# Mutating a nanobody against a KaiC-like domain

The target is a KaiC-like domain-containing protein from Candidatus Micrarchaeota, possibly a single domain of it. The binder is a nanobody, and both chains are numbered sequentially, with no antibody numbering scheme.

Target: MAEVEELYNILKEKLMKSELEETISITTTVDLPKLDLALFKILIQDNGMSGIITCINRPHTYYAKLLSTNGINADDVYYVDACSPILHTPSESFFLDTDKPEKNVWFVRDISDLSFLQIELYEVAKRLVNTSKGKRGFLLLEGLASLGLYNDPTSLGKFLHDLSIRARSFHVYMIILMEKDDALGNLIRTICDNNYQI

Starting nanobody: EVQLVESGGGTVQPGGSLRLSCEVSGTGFSIISIGWDRQAPGKQRELVATIFDDGSILYADSVKGRFAISRDKDKNTVYLEMNNLKPEDTAVYYCDVIVRDPVTDRVSVSWGQGTQVTVSS

The site spans two largely helical stretches of the target, around F116 to N130 and R166 to H171. Every structure and outcome here is a computational prediction, and none has been checked by experiment. Each round mutates the incumbent, meaning the best design so far. Mutations are always in the binder.

## The CDRs along the two helices

Round 1 makes D53S in CDR2 with I98V and V107L in CDR3, and this form is predicted to perform worse than the incumbent. Binder position 53 has no stable contact either way. V98 keeps the target's K126 and F170, and L107 keeps its V129, F170 and H171. Elsewhere, binder L47 loses a backbone hydrogen bond to target E123, but nothing clearly identifies the costly mutation.

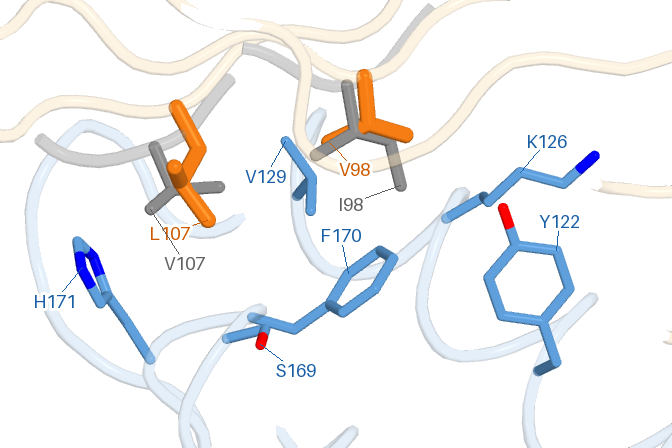
V107L and I98V near target K126, V129, F170 and H171, with old side chains gray, new ones orange and target residues blue. The close-ups each come from a single predicted structure, whose polar contacts are dashed; the description keeps to bonds found in a majority of the models.

Round 2 pairs F52L in CDR2 with D96N in CDR3, and once they are made, the binder is expected to grip more loosely. Leucine still lies against the target's Y122 and R166, though without a ring to offer them. Asparagine reduces the salt bridge with target K126 to a neutral hydrogen bond. Either could account for the loss.

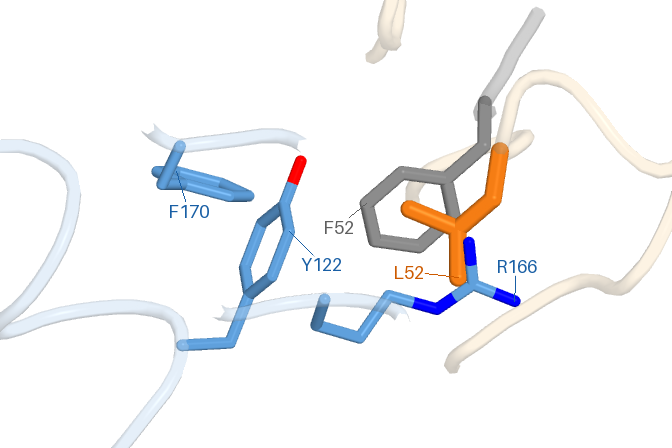
F52L beside target Y122, R166 and F170.

Round 3 brings D54N in CDR2 with D105L and R106H in CDR3, which would probably leave binding about unchanged. N54 gives up the salt bridge to target R166, while binder L58 picks up packing there. Binder position 105 still just grazes target H171, and 106 still rests on target G134. That bridge appears dispensable in this combination.

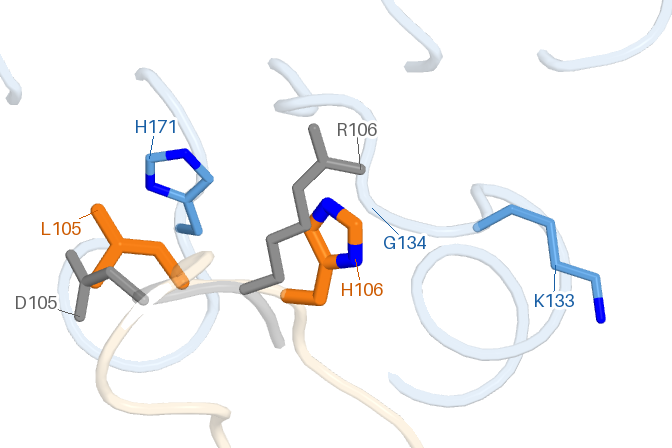
R106H and D105L near target K133, G134 and H171.

Round 4 combines I32F in CDR1 with D96I and R106F, a variant that loses heavily on predicted affinity. It yields no reliable complex, so only the old contacts can guide us. Binder I32 sits against target S169 and F170, where a ring might crowd, and isoleucine at 96 cannot pair with the charge of target K126. The effect of F106 near target G134 cannot be separated out.

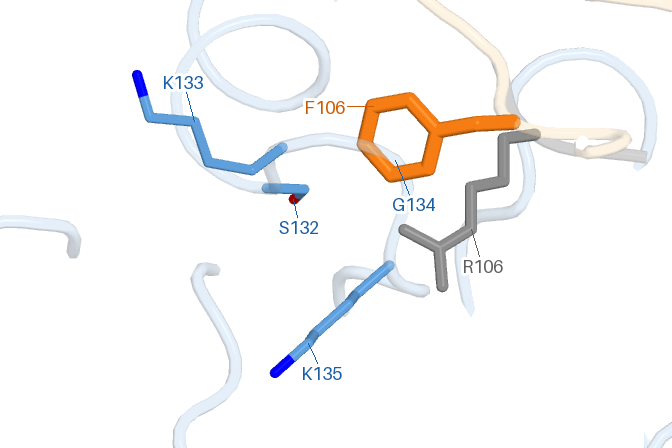
R106F laid onto the earlier pose, beside target S132 through K135.

Round 5 makes F52R and R106V, and this form is predicted to perform far worse than the incumbent. Again the binder cannot be placed with confidence. Arginine at 52 would replace a ring packed on target Y122 and R166 with a positive charge beside that same arginine. Repulsion is a plausible cause, although R106V comes along too.

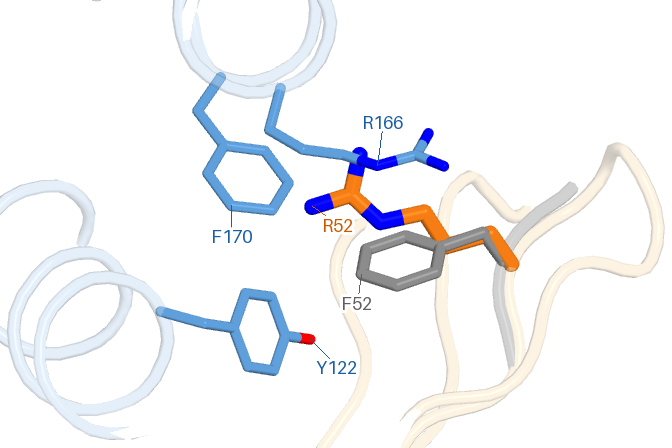
F52R laid onto the earlier pose, beside target Y122, R166 and F170.

## The nonpolar patches and K126

Round 6 introduces L58T in CDR2 with R100S and V107K in CDR3, after which the modelled grip is looser. The binder adopts a different pose. K107 leaves the target's V129, F170 and H171 to form salt bridges with its E120 and E123. T58 moves from the target's Q118, I119 and Y122 to its K126 and R127, and S100 loses the hydrogen bond to the backbone of target S169. The new salt bridges apparently cannot repay the original packing.

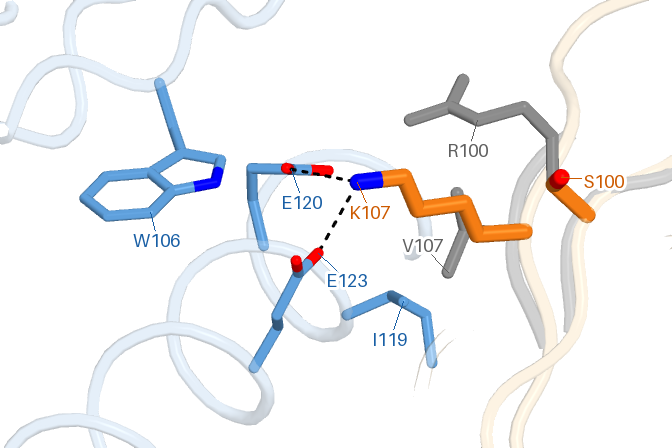
V107K and R100S with the old binder laid onto the new pose, near target I119, E120 and E123.

Round 7 makes S33T in CDR1, L58R in CDR2 and S108A in CDR3, which would probably compromise binding severely. No dependable pose emerges. Both serines have little or no target contact, so suspicion falls on L58R, which puts a long, charged side chain where leucine covers target Q118, I119 and Y122.

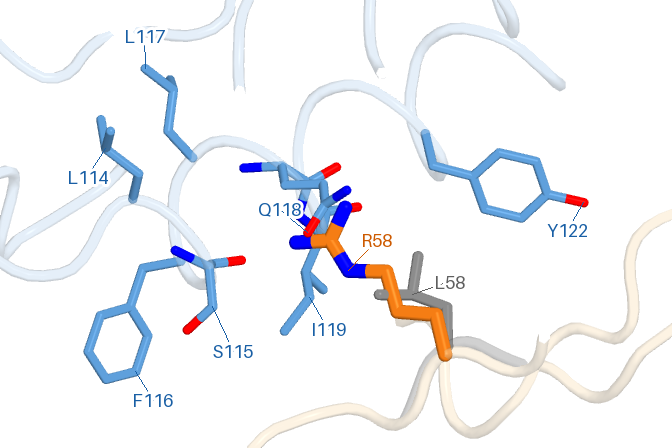
L58R laid onto the earlier pose, near target F116, Q118, I119 and Y122.

Round 8 pairs S33A with S56G in CDR2, and the variant ties with the incumbent on predicted affinity. A33 now brushes target Y122, while G56 drops the serine's hydrogen bond to target R166. As in round 3, a polar link to that arginine goes at no evident net cost.

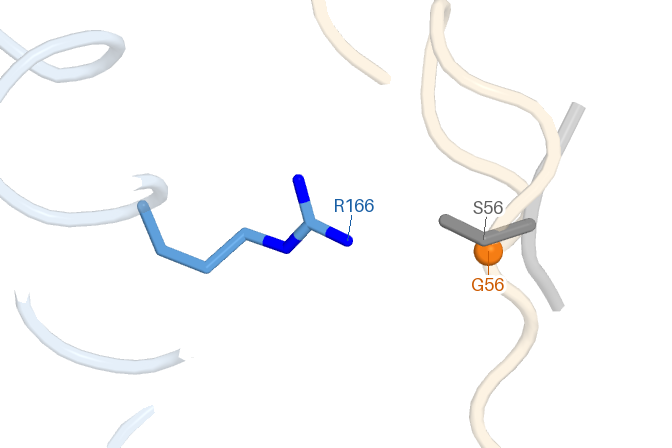
S56G beside target R166.

Round 9 makes D96S and I98Q, and this form is predicted to perform much worse than the incumbent. There is no trustworthy pose to inspect. Serine removes the charge facing target K126, and glutamine puts a polar amide where isoleucine packs against target K126 and F170. Both ways of holding that lysine are probably weakened at once.

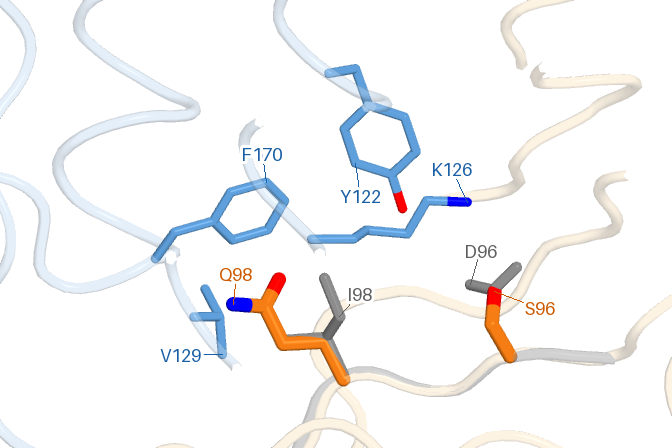
I98Q and D96S laid onto the earlier pose, near target Y122, K126, V129 and F170.

Round 10 combines F52L with V109I in CDR3, and the binder is then expected to hold the target more loosely. L52 again keeps the target's Y122 and R166. I109 adds target K126 to its contacts with V129 and N130, while binder W111 loses that lysine. Both leucine variants at 52 fall behind, suggesting that the ring matters, though neither isolates it.

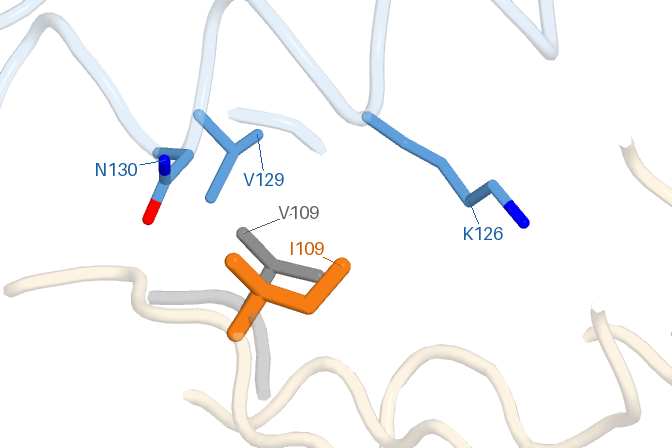
V109I against target K126, V129 and N130.

## CDR3 and the edge around H171

Round 11 makes I98V and R106I, which would probably improve binding. V98 retains the target's K126 and F170, and I106 lies on target G134 as the arginine does. Removing a positive charge near the target's K133 and K135 might help, but other uncharged residues at 106 appear in tied or much weaker variants, and I98V also appears in the round 1 loss. The contacts do not explain the gain. Both mutations carry forward into the new incumbent.

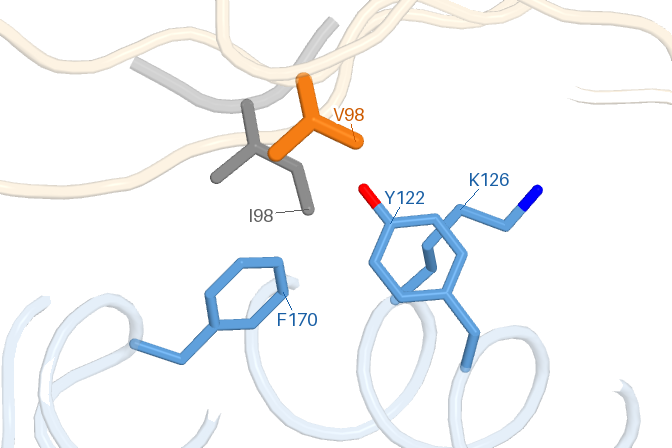
I98V near target Y122, K126 and F170.

Round 12 brings S33A with R100K and P102L in CDR3, for a tie on predicted affinity. In this incumbent, binder S33 hydrogen bonds to target Y122. Alanine keeps only the packing, and binder L47 and T50 join it on that ring. K100 gives up the arginine's hydrogen bonds to target S169, and position 102 makes no lasting contact either way. Added packing may offset the lost bonds, and the incumbent stays.

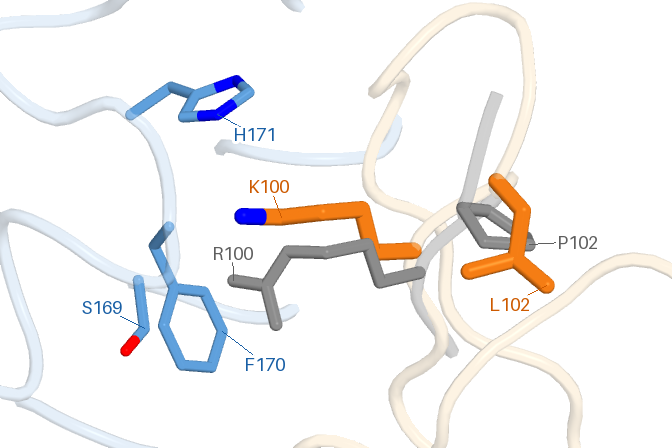
R100K and P102L near target S169, F170 and H171.

Round 13 combines S33A, S56G and V107L, and this form is predicted to perform better than the incumbent. The pose shifts. L107 reaches target H171, which valine in the incumbent misses, while keeping the target's V129 and F170. Binder A33, L47 and T50 gather on target Y122, binder L58 trades that ring for target I119, and G56 only skims target R166.

S33A and S56G tie in round 8, which makes L107 a tempting explanation. But the background has changed, and V107L belongs to the round 1 loss, so the credit stays with the combination. All three mutations join the incumbent.

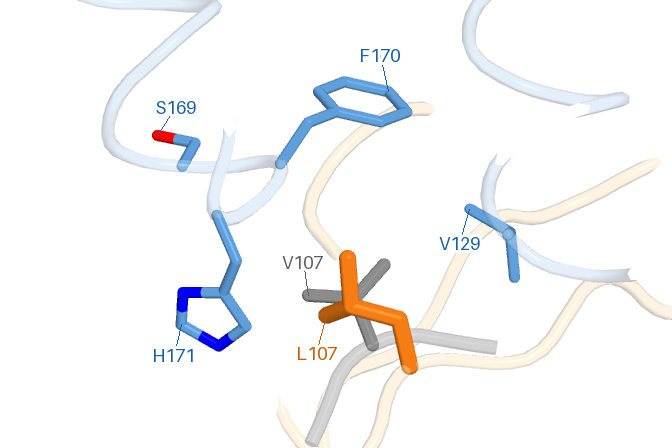
V107L against target V129, S169, F170 and H171.

## The surfaces around Y122 and F170

Round 14 makes A33N and F52Y, and with these in place the modelled grip loosens. N33 adds a hydrogen bond to target Y122, and Y52 keeps the packing on target Y122 and R166, while binder V109 loses target K126. The contacts leave the decline unexplained, though the added polar groups may cost more to strip of water than they recover.

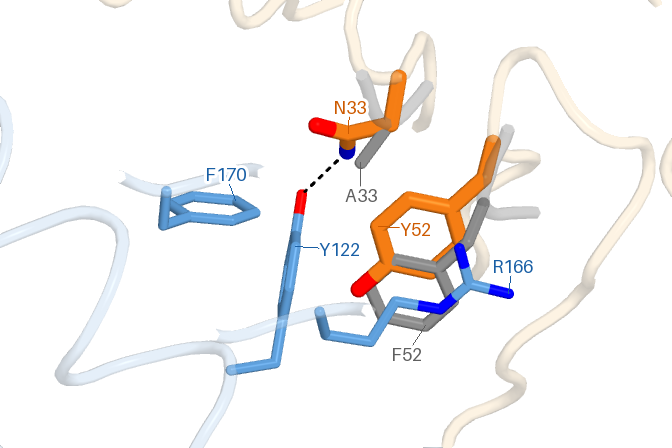
F52Y and A33N near target Y122, R166 and F170.

Round 15 pairs T50L in CDR2 with L107F, which would probably compromise binding. L50 stays on target Y122, and F107 adds target S169 to the leucine's contacts. However, binder D105 loses the hydrogen bonds it now makes to target H171, and binder L58 loses target I119. The extra bulk may push useful neighbours out of place.

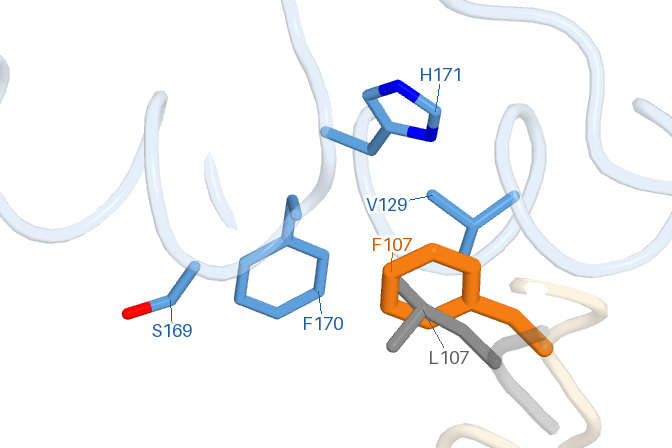
L107F against target V129, S169, F170 and H171.

Round 16 makes L58S and D96Q, and the variant loses by a wide margin on predicted affinity. Serine hardly reaches the target's Q118 and I119, which leucine covers. Glutamine still lies against target K126 but forms no salt bridge. Their shares are unknown, yet every variant that replaces either binder residue falls behind.

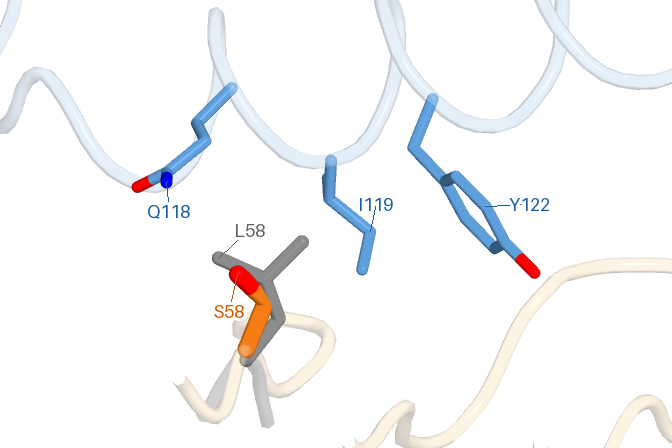
L58S near target Q118, I119 and Y122.

Round 17 combines A33F and L107M, and this form is predicted to perform far worse than the incumbent. The pose shifts, with F33 lying on target K126 and F170 instead of Y122, and M107 exchanging target V129 for S169. Binder I32, T50 and D105 lose their respective holds on target F170, Y122 and H171. A ring may simply be too large for the space alanine fills, though methionine could contribute.

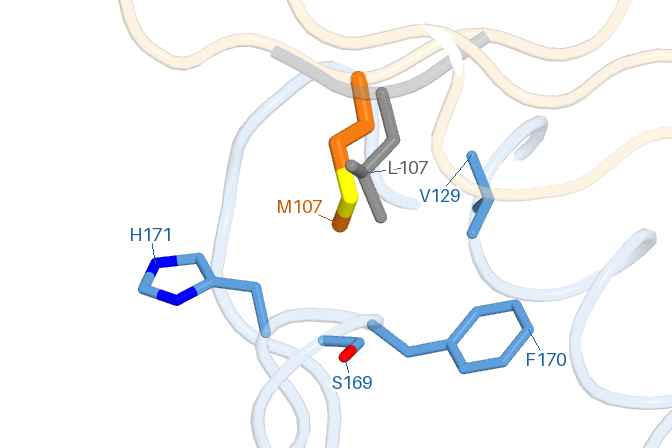
L107M near target V129, S169, F170 and H171.

## The whole interface

The best design is the round 13 incumbent, carrying S33A, S56G, I98V, R106I and V107L. It is predicted to bind far better than the starting nanobody, with a confidently modelled interface.

Final nanobody: EVQLVESGGGTVQPGGSLRLSCEVSGTGFSIIAIGWDRQAPGKQRELVATIFDDGGILYADSVKGRFAISRDKDKNTVYLEMNNLKPEDTAVYYCDVVVRDPVTDILSVSWGQGTQVTVSS

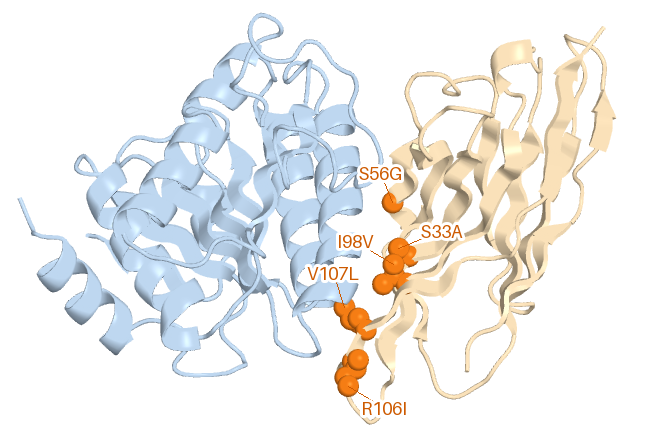
The final complex, with the target pale blue, the binder pale orange and side chains that differ from the start as orange spheres.

Since mutations always arrive together, preferences at single positions remain inferences. The predictions favor a binder that holds target K126 with a negative charge, supplied by D96 alongside framework D37. They favor leucine at binder 58 over the target's Q118 and I119, phenylalanine at 52 against its Y122 and R166, and a small residue at 33 beside Y122.

The target's V129, F170 and H171 appear to suit medium aliphatic side chains, here binder V98, L107 and V109, with I32 alongside and D105 hydrogen bonding to the histidine. Isoleucine at binder 106 belongs to the best combination, though its role is unclear. Polar contacts from binder 54 and 56 to target R166, and from 100 to target S169, look more negotiable.

The predictions argue against neutralizing binder D96, placing positive charge at 52, 58 or 107, making 58 or 98 polar, and adding bulky rings at 32, 33 or 107. They favor close nonpolar packing around the paired lysine, and an extra hydrogen bond or salt bridge elsewhere does not reliably make up for disturbing it.